A histidine on one strand of the target, a CheY-like receiver protein from Bacillales, sat beside a hydrophobic patch formed by strand and helix residues. This was the site modelled for a nanobody binder, which was altered step by step, with each set of swaps made in the best version so far, called the working design. Every structure and every effect on binding described here was computed, not measured.

Target sequence: MAIAVVVNDEGIVTPIVEGTILRIIQQDHSVEDLRNPALDLTEGRRGATLRKAIELGATTFVAPPETFCELSYKKAQEEQISFINIPANQSFAQVAEQLKSGTIQQSNELPADEVVASAPVTK

Starting nanobody: DVQLVESGGGLVQPGGSLRLSCAYSGSVSTILIVDWYRQAPGKERELVAGIFDLFPNSADSTNYADSVKGRFTISRDSAKNTVYLQMNSLKPEDTAVYYCNAVAAGRAYLERYWGQGTQVTVSS

This is the structural model for those sequences.
């Protein structure tokens, strides 16, 4: 098991496109903070960060509203990513407390109204 | 802040057993990982065993250094805020200062906390 989360410099969990740090917490107790790949891109931003997390072994992604677009959400489901759905503007410390207490749990789906439209694709 | 206090070290003969305890206090709800490290004289500090417990209803995630697998067992008592290291079939090469370490979610970044260590000596 490995958990991926995107945070900003203040430790707030953000949508993929808003945070500066991709944090990976692995079952072998390695914890790695990486520059969020989305910062270096103008397109495919959510997909790039998702792909990096999967490459590092992520099986679970912490997702406030708007973390995934339709395309990246479909890809995450195809890769059997579990989601930890949270409200906006929570710190990672708050998320950890809620997970430990059982207040929030993993899910295979996100609320449809929290998945944003993907950029149009034209032929 | 998280504070860690180790106990249970001592002198033991080869083949003997000891149980180390790491009691943690302070902001314990932010702890993600609790590990045991050890440092033998003239060597670098090395991971011995760790427990990753972010999901209270999941089986505890544990890992061990190859040199201790099958002999050492890490466990956690959440009600007592304590992590244990049961050390069986002890060998002279297990002689070291054993440190408890916690990784916790800080304000912006993960934070790592260390105890002061407890001496384990395996000698006849």
């Amino acid at each position: 098991m490995a958990i991926a989360v995107v945070v900003n410099d203040e430790g707030i969990v953000t949508p993929i496109v808003e945070g500066t740090i991709l944090r990976i917490i692995q079952q072998d107790h390695s914890v790695e903070d990486l520059r969020n790949p989305a910062l270096d891109l103008t397109e495919g931003r959510r997909g790039a960060t998702l792909r990096k997390a999967i490459e590092l072994g992520a099986t679970t992604f912490v997702a406030p509203p708007e973390t995934f677009c339709e395309l990246s959400y479909k890809k995450a489901q195809e890769e059997q990513i579990s989601f930890i759905n949270i409200p906006a503007n929570q710190s990672f410390a708050q998320v950890a407390e809620q997970l430990k207490s059982g207040t929030i749990q993993q899910s295979n789906e996100l609320p449809a109204d929290e998945v944003v439209a993907s950029a149009p694709v034209t032929k | 802040d998280v504070q860690l206090v180790e106990s249970g070290g001592g002198l033991v003969q080869p083949g003997g057993s000891l149980r180390l305890s790491c009691a943690y206090s302070g902001s314990v709800s932010t702890i993600l990982i609790v590990d045991w490290y050890r440092q033998a004289p003239g060597k670098e500090r090395e991971l011995v065993a760790g427990i990753f417990d972010l999901f209270p209803n999941s089986a505890d995630s544990t890992n061990y250094a190859d040199s201790v697998k099958g002999r050492f067992t890490i466990s956690r008592d959440s009600a007592k805020n304590t992590v244990y290291l049961q050390m069986n079939s002890l060998k002279p090469e297990d002689t070291a200062v054993y440190y408890c370490n916690a990784v916790a979610a800080g304000r912006a970044y993960l934070e790592r906390y260390w105890g002061q260590g407890t001496q384990v000596t395996v000698s006849s």

Residues are numbered sequentially along each chain, not by an antibody scheme. At the start, the histidine, target H29, lay against binder I33 and F52 and formed a hydrogen bond with the backbone of binder G50. In CDR2, L54 rested on target I3, A96 and L99, while F55 reached target M1, I84, L99 and Q106. CDR1 met the target's helix at F92, E97 and K100, and CDR3 extended from that helix across target V31 and R23 to the loop residue E10.

The first step, I to Q at position 51, was predicted to leave binding about where it was. This CDR2 isoleucine had only grazed target H29, so there may have been little to lose. The glutamine variant could not be placed reliably, which left its contacts unknown, and the swap was not kept.

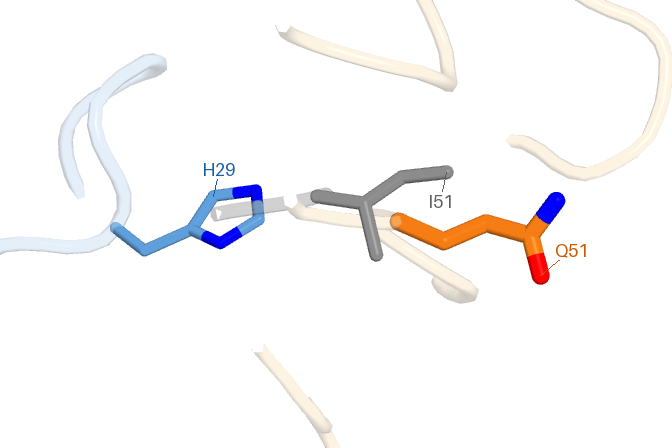
I to Q at binder position 51 near target H29, with the old side chain in gray, the new one in orange and the target in blue. These views use one predicted model apiece and draw its polar contacts as dashes; the description keeps to bonds found in a majority of the models.

Swapping L to Y at position 54 and Y to S at position 109 compromised predicted affinity. The leucine had fitted against target I3, A96 and L99, whereas the CDR3 tyrosine had only skimmed target D9, I21, R23 and D33. A large ring with a hydroxyl might suit that aliphatic patch poorly, but no dependable structure emerged and the two swaps could not be separated. Both were dropped.

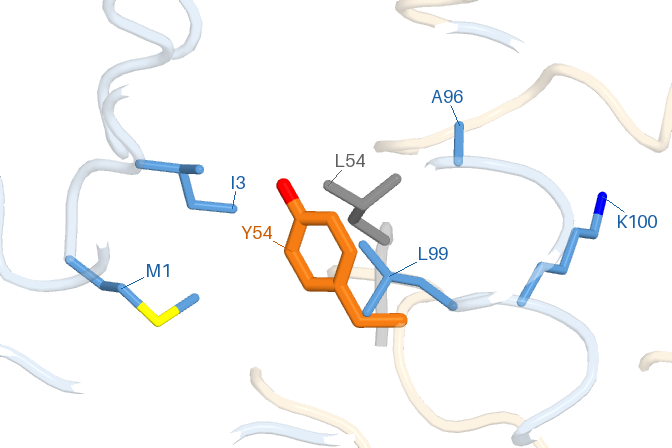
L to Y at binder position 54, with target M1, I3, A96, L99 and K100.

With F to L at position 52 and L to Q at position 54, affinity was estimated to be lower than that of the working design. Binder F52 had covered target I3, I25, Q27 and H29, sharing I3 with binder L54. The pair removed an aromatic ring and brought a polar amide to a nonpolar surface, where it would be costly to strip of water. The variant's placement was uncertain, and the starting design stayed.

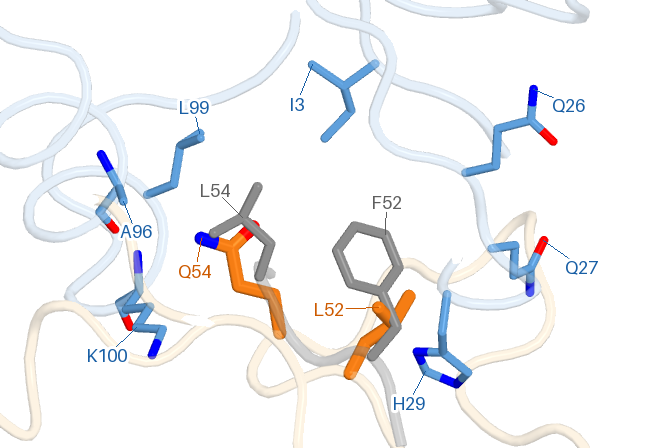
F to L at binder position 52 and L to Q at 54, overlaid on the earlier design's pose, with target residues including I3, H29, A96 and L99.

The combination of I to Y at position 33, A to V at position 105 and L to D at position 110 was flagged in the prediction as probably looser. Binder I33 had leaned on target H29, A105 on target A93, and L110 on target R23, V31 and F92. Aspartate could in principle pair with the arginine, but it would be a poor partner for valine and phenylalanine, and the other swaps added bulk at existing contacts. Without a trustworthy model these remained guesses, and none of the three was retained.

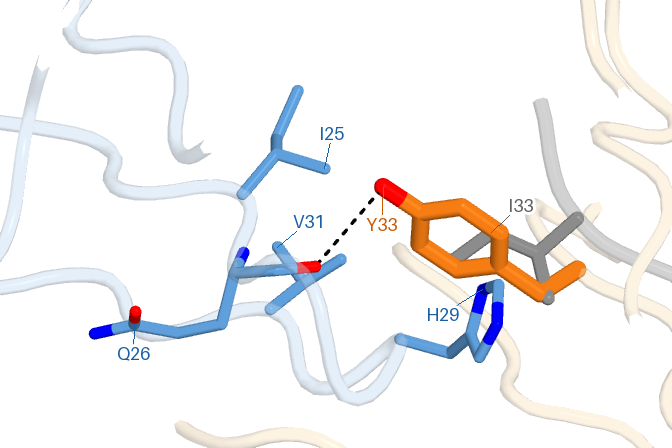
I to Y at binder position 33, with target I25, Q26, H29 and V31.

For I to S at position 33 with F to Y at position 52, the computed verdict was a decline from the working design. Both original residues had pressed against target H29. Serine offers less nonpolar surface, and tyrosine adds a hydroxyl that needs a partner if buried, so either could have hurt. The new arrangement was unresolved, and the pair was set aside.

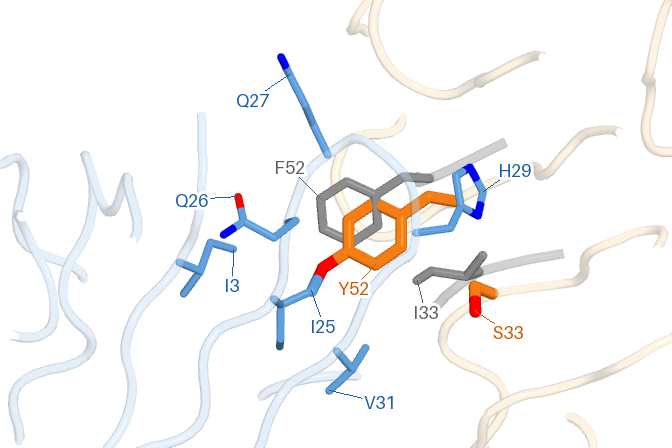
F to Y at binder position 52 and I to S at 33, with target I3, I25, Q26, Q27, H29 and V31.

Placed alone in the working design, F to L at position 52 shifted predicted binding favorably. The leucine gave up the ring's contacts with target I3, I25 and Q27, but stayed against H29 and made a backbone hydrogen bond to it. Binder A108 gained target D9, while F55 lost target I84 and Q106 and L110 lost target F92. The smaller side chain may have let the loop settle differently, though such mixed changes did not fully explain the gain. The swap was carried forward, and it pointed to glutamine at position 54 as the likely liability in the earlier pairing.

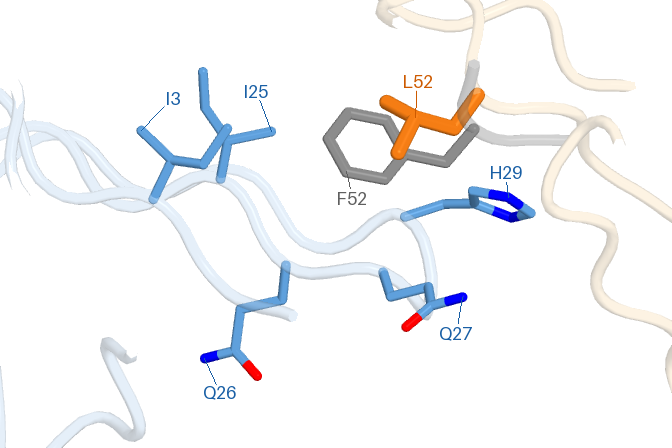
F to L at binder position 52, with target I3, I25, Q26, Q27 and H29.

In CDR1, T to I at position 30 together with L to I at position 32 boosted modelled affinity. Position 30 brushed target A93 and K100 both before and after. Position 32 went from firm contact with target F92 to light contact with I25, F92 and A96. The contacts offered no clear reason for the improvement, and both isoleucines entered the working design.

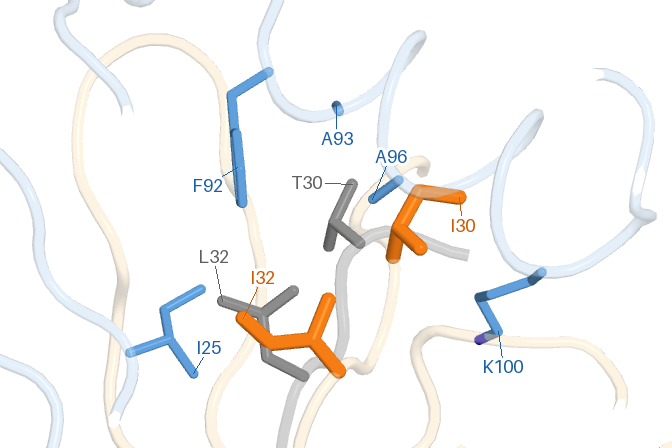
L to I at binder position 32 and T to I at 30, with target I25, F92, A93, A96 and K100.

The variant with I to Q at position 32 had an estimated affinity far below that of the working design. The isoleucine's contacts had been light, but target I25, F92 and A96 are all nonpolar. Although the glutamine could not be located with confidence, this single swap suggested that the position needed a hydrophobic side chain such as leucine or isoleucine. Binder I32 stayed.

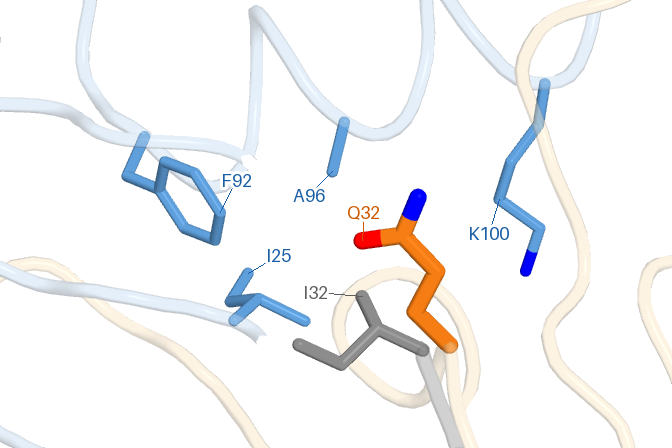
I to Q at binder position 32, overlaid on the earlier design's pose, with target I25, F92, A96 and K100.

Changing R to L at position 107 gave predicted binding that was probably indistinguishable from the working design's. The CDR3 arginine had made only glancing contact with target E10 and G11, and the leucine had no lasting contact at all. Despite the nearby glutamate, the positive charge seemed to contribute little. The arginine was left in place.

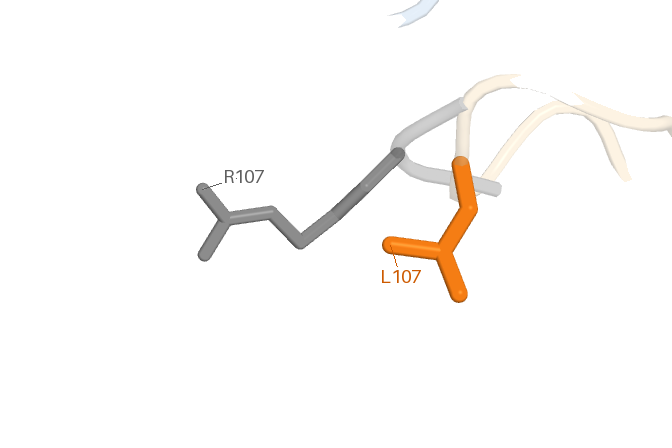
R to L at binder position 107, with no target residue close enough to be drawn.

The computed assessment of D to S at position 35 was no real departure from the working design. The aspartate had just reached target H29, and the shorter serine made no steady contact, while the backbone of binder G50 regained a hydrogen bond to that histidine. These small changes may have offset each other, and the swap was not adopted.

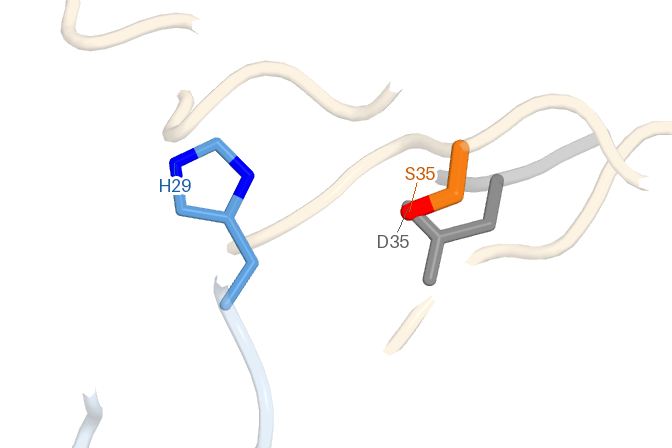
D to S at binder position 35, with target H29.

Introducing G to S at position 50 and L to H at position 54 shifted predicted binding sharply for the worse. The glycine had lain at the edge of target H29. The leucine had rested on target A96 and L99, with a hydrogen bond from its backbone to that of target K100. Serine might have crowded the target histidine, or the new imidazole might have been too polar for the helix patch, but no reliable complex was available to decide. Neither swap was kept.

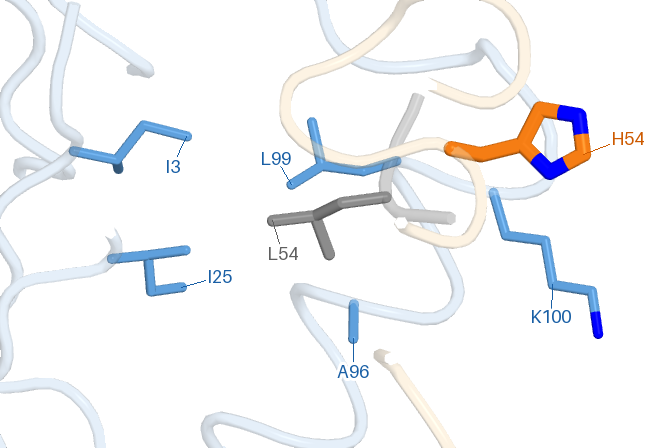
L to H at binder position 54, with target I3, I25, A96, L99 and K100.

Together, I to Y at position 31, L to D at position 54 and A to Y at position 108 severely compromised expected affinity. The backbone of binder I31 had bonded to target K100, and A108 had sat against target D9 and E10. A charge in place of the leucine on target A96 and L99 was a plausible cause, although either new ring could also have clashed. The variant found no convincing position on the target and was discarded.

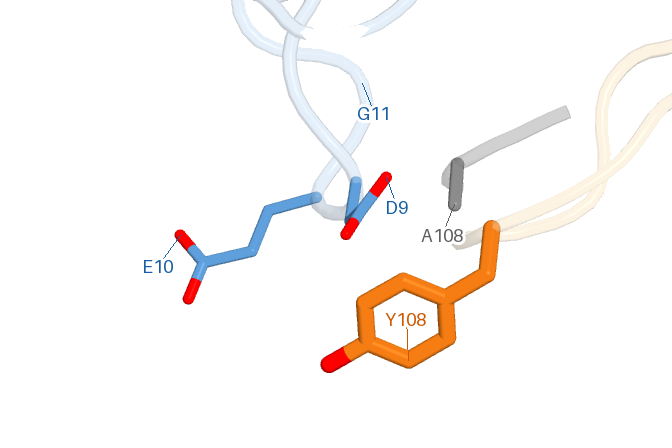
A to Y at binder position 108, overlaid on the earlier design's pose, with target D9, E10 and G11.

For I to Q at position 51 with A to Q at position 108, affinity was estimated to be higher than that of the working design. Position 51 still only grazed target H29. Where alanine had simply touched target D9 and E10, Q108 kept the E10 contact and formed a hydrogen bond with the backbone of D9, a role suited to a long, neutral amide. Binder D35 gained contact with target H29, F55 regained target Q106, and framework N63 bonded to the backbone of target Q27. In exchange, binder L52 lost its packing against target H29, S61 its backbone bond to that histidine, and F55 its contact with target I3.

Both swaps were carried forward. Position 108 was the likelier contributor, since the swap at 51 had been neutral alone, though that was in a different background.

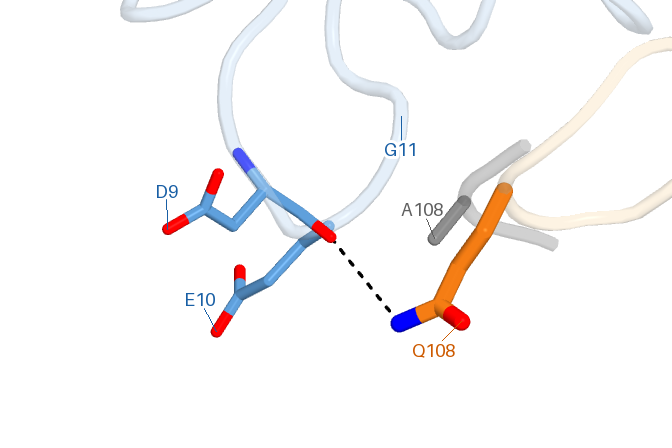
A to Q at binder position 108, with target D9, E10 and G11.

A step combining Q to I at position 51, L to G at position 54 and Q to K at position 108 was predicted to be probably much looser. Position 51 had been marginal at target H29, but glycine removed the side chain lying on target A96, and lysine replaced the amide bonded to target D9. Any attraction between the lysine and that acidic loop was apparently not enough to compensate. The new contacts could not be established, and the working design stood.

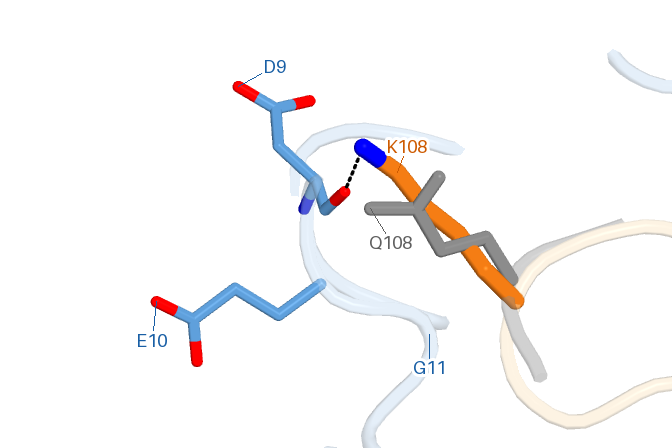
Q to K at binder position 108, with target D9, E10 and G11.

For V to T at position 28, D to E at position 53 and Y to R at position 109, the computed verdict was an improvement. Position 28 had no steady target contact in either form, and position 109 stayed at the fringe of target R23. Binder D53 had formed a salt bridge with target K100, whereas the longer E53 simply lay against it, and the backbone bond from binder L54 to that lysine disappeared. Meanwhile, binder F55 gained target I3 and I84, and A105 gained target F92. Better hydrophobic contact may have outweighed the polar losses, but no single swap could be credited. All three were kept.

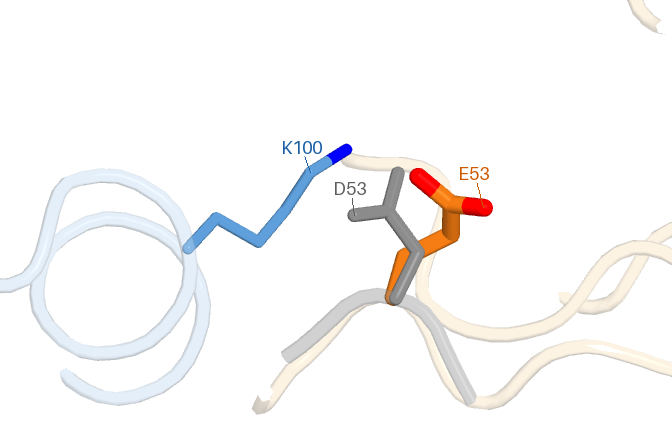
D to E at binder position 53, with target K100.

When placed in the working design, L to V at position 52 and L to I at position 54 shifted predicted binding unfavorably. Position 52 moved from target M1 to H29, and I54 added target I3, I25 and K100 to the leucine's A96 and L99. Binder I30 gained target A93, and E53 formed a salt bridge with target K100. Binder F55, however, picked up target I25 while losing I84, L99 and Q106. The beta-branched pair may have drawn the phenylalanine out of its seat at a cost the new contacts did not repay, and both leucines were retained.

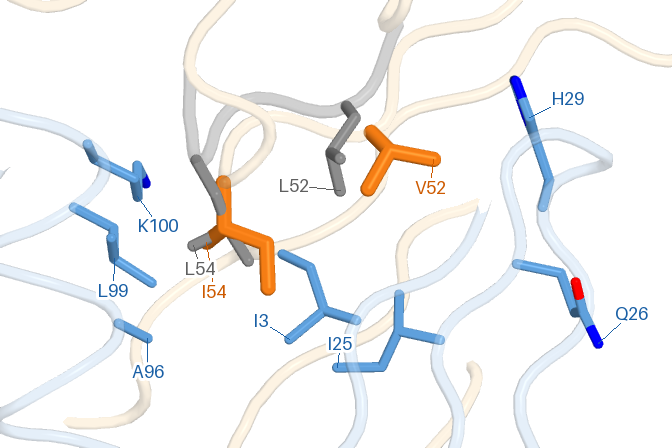
L to I at binder position 54 and L to V at 52, with target residues including I3, I25, H29, A96, L99 and K100.

The best design overall was therefore the working design that held V to T at position 28, T to I at 30, L to I at 32, I to Q at 51, F to L at 52, D to E at 53, A to Q at 108 and Y to R at 109. Its predicted binding was far better than that of the starting nanobody, and its interface was modelled with confidence.

Final nanobody: DVQLVESGGGLVQPGGSLRLSCAYSGSTSIIIIVDWYRQAPGKERELVAGQLELFPNSADSTNYADSVKGRFTISRDSAKNTVYLQMNSLKPEDTAVYYCNAVAAGRQRLERYWGQGTQVTVSS

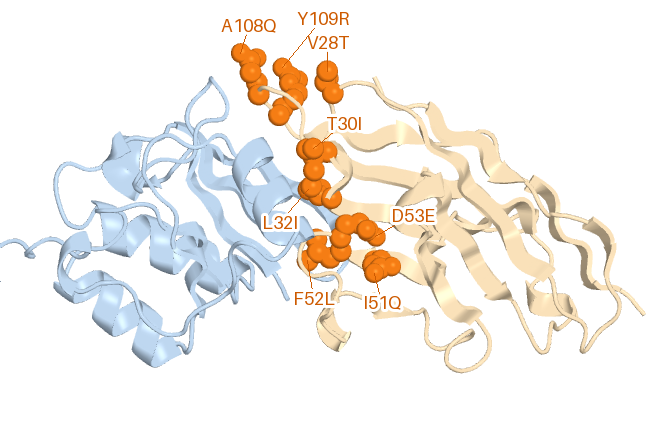
The whole final complex, with the target in pale blue, the binder in pale orange and the side chains that differ from the start as orange spheres.

The predictions favored a binder with a hydrophobic CDR2: leucine at 54 on target A96 and L99, phenylalanine at 55 across target M1, I3, I84, L99 and Q106, and leucine in preference to phenylalanine at 52. Binder A105 and L110 extended this nonpolar surface around target F92. Target H29 was held by binder I33 and by hydrogen bonds from D35 and R112, the latter to its backbone, while target K100 met binder E53, P56 and the backbone of I31. The favored design also had isoleucines at 30 and 32 near the helix and a neutral glutamine at 108 beside target E10, with its backbone bonded to target R23. Several of these roles, including that of binder F55, rested on modelled contacts alone.

The clearest thing to avoid was a polar side chain facing the hydrophobic patch, as glutamine at binder position 32 or 54 suggested. Every variant that replaced L54 was predicted to bind less well, although each carried other swaps too. Above all, the predictions favored keeping binder L54 and F55 seated on the nonpolar surface, with hydrogen-bonding groups around its rim.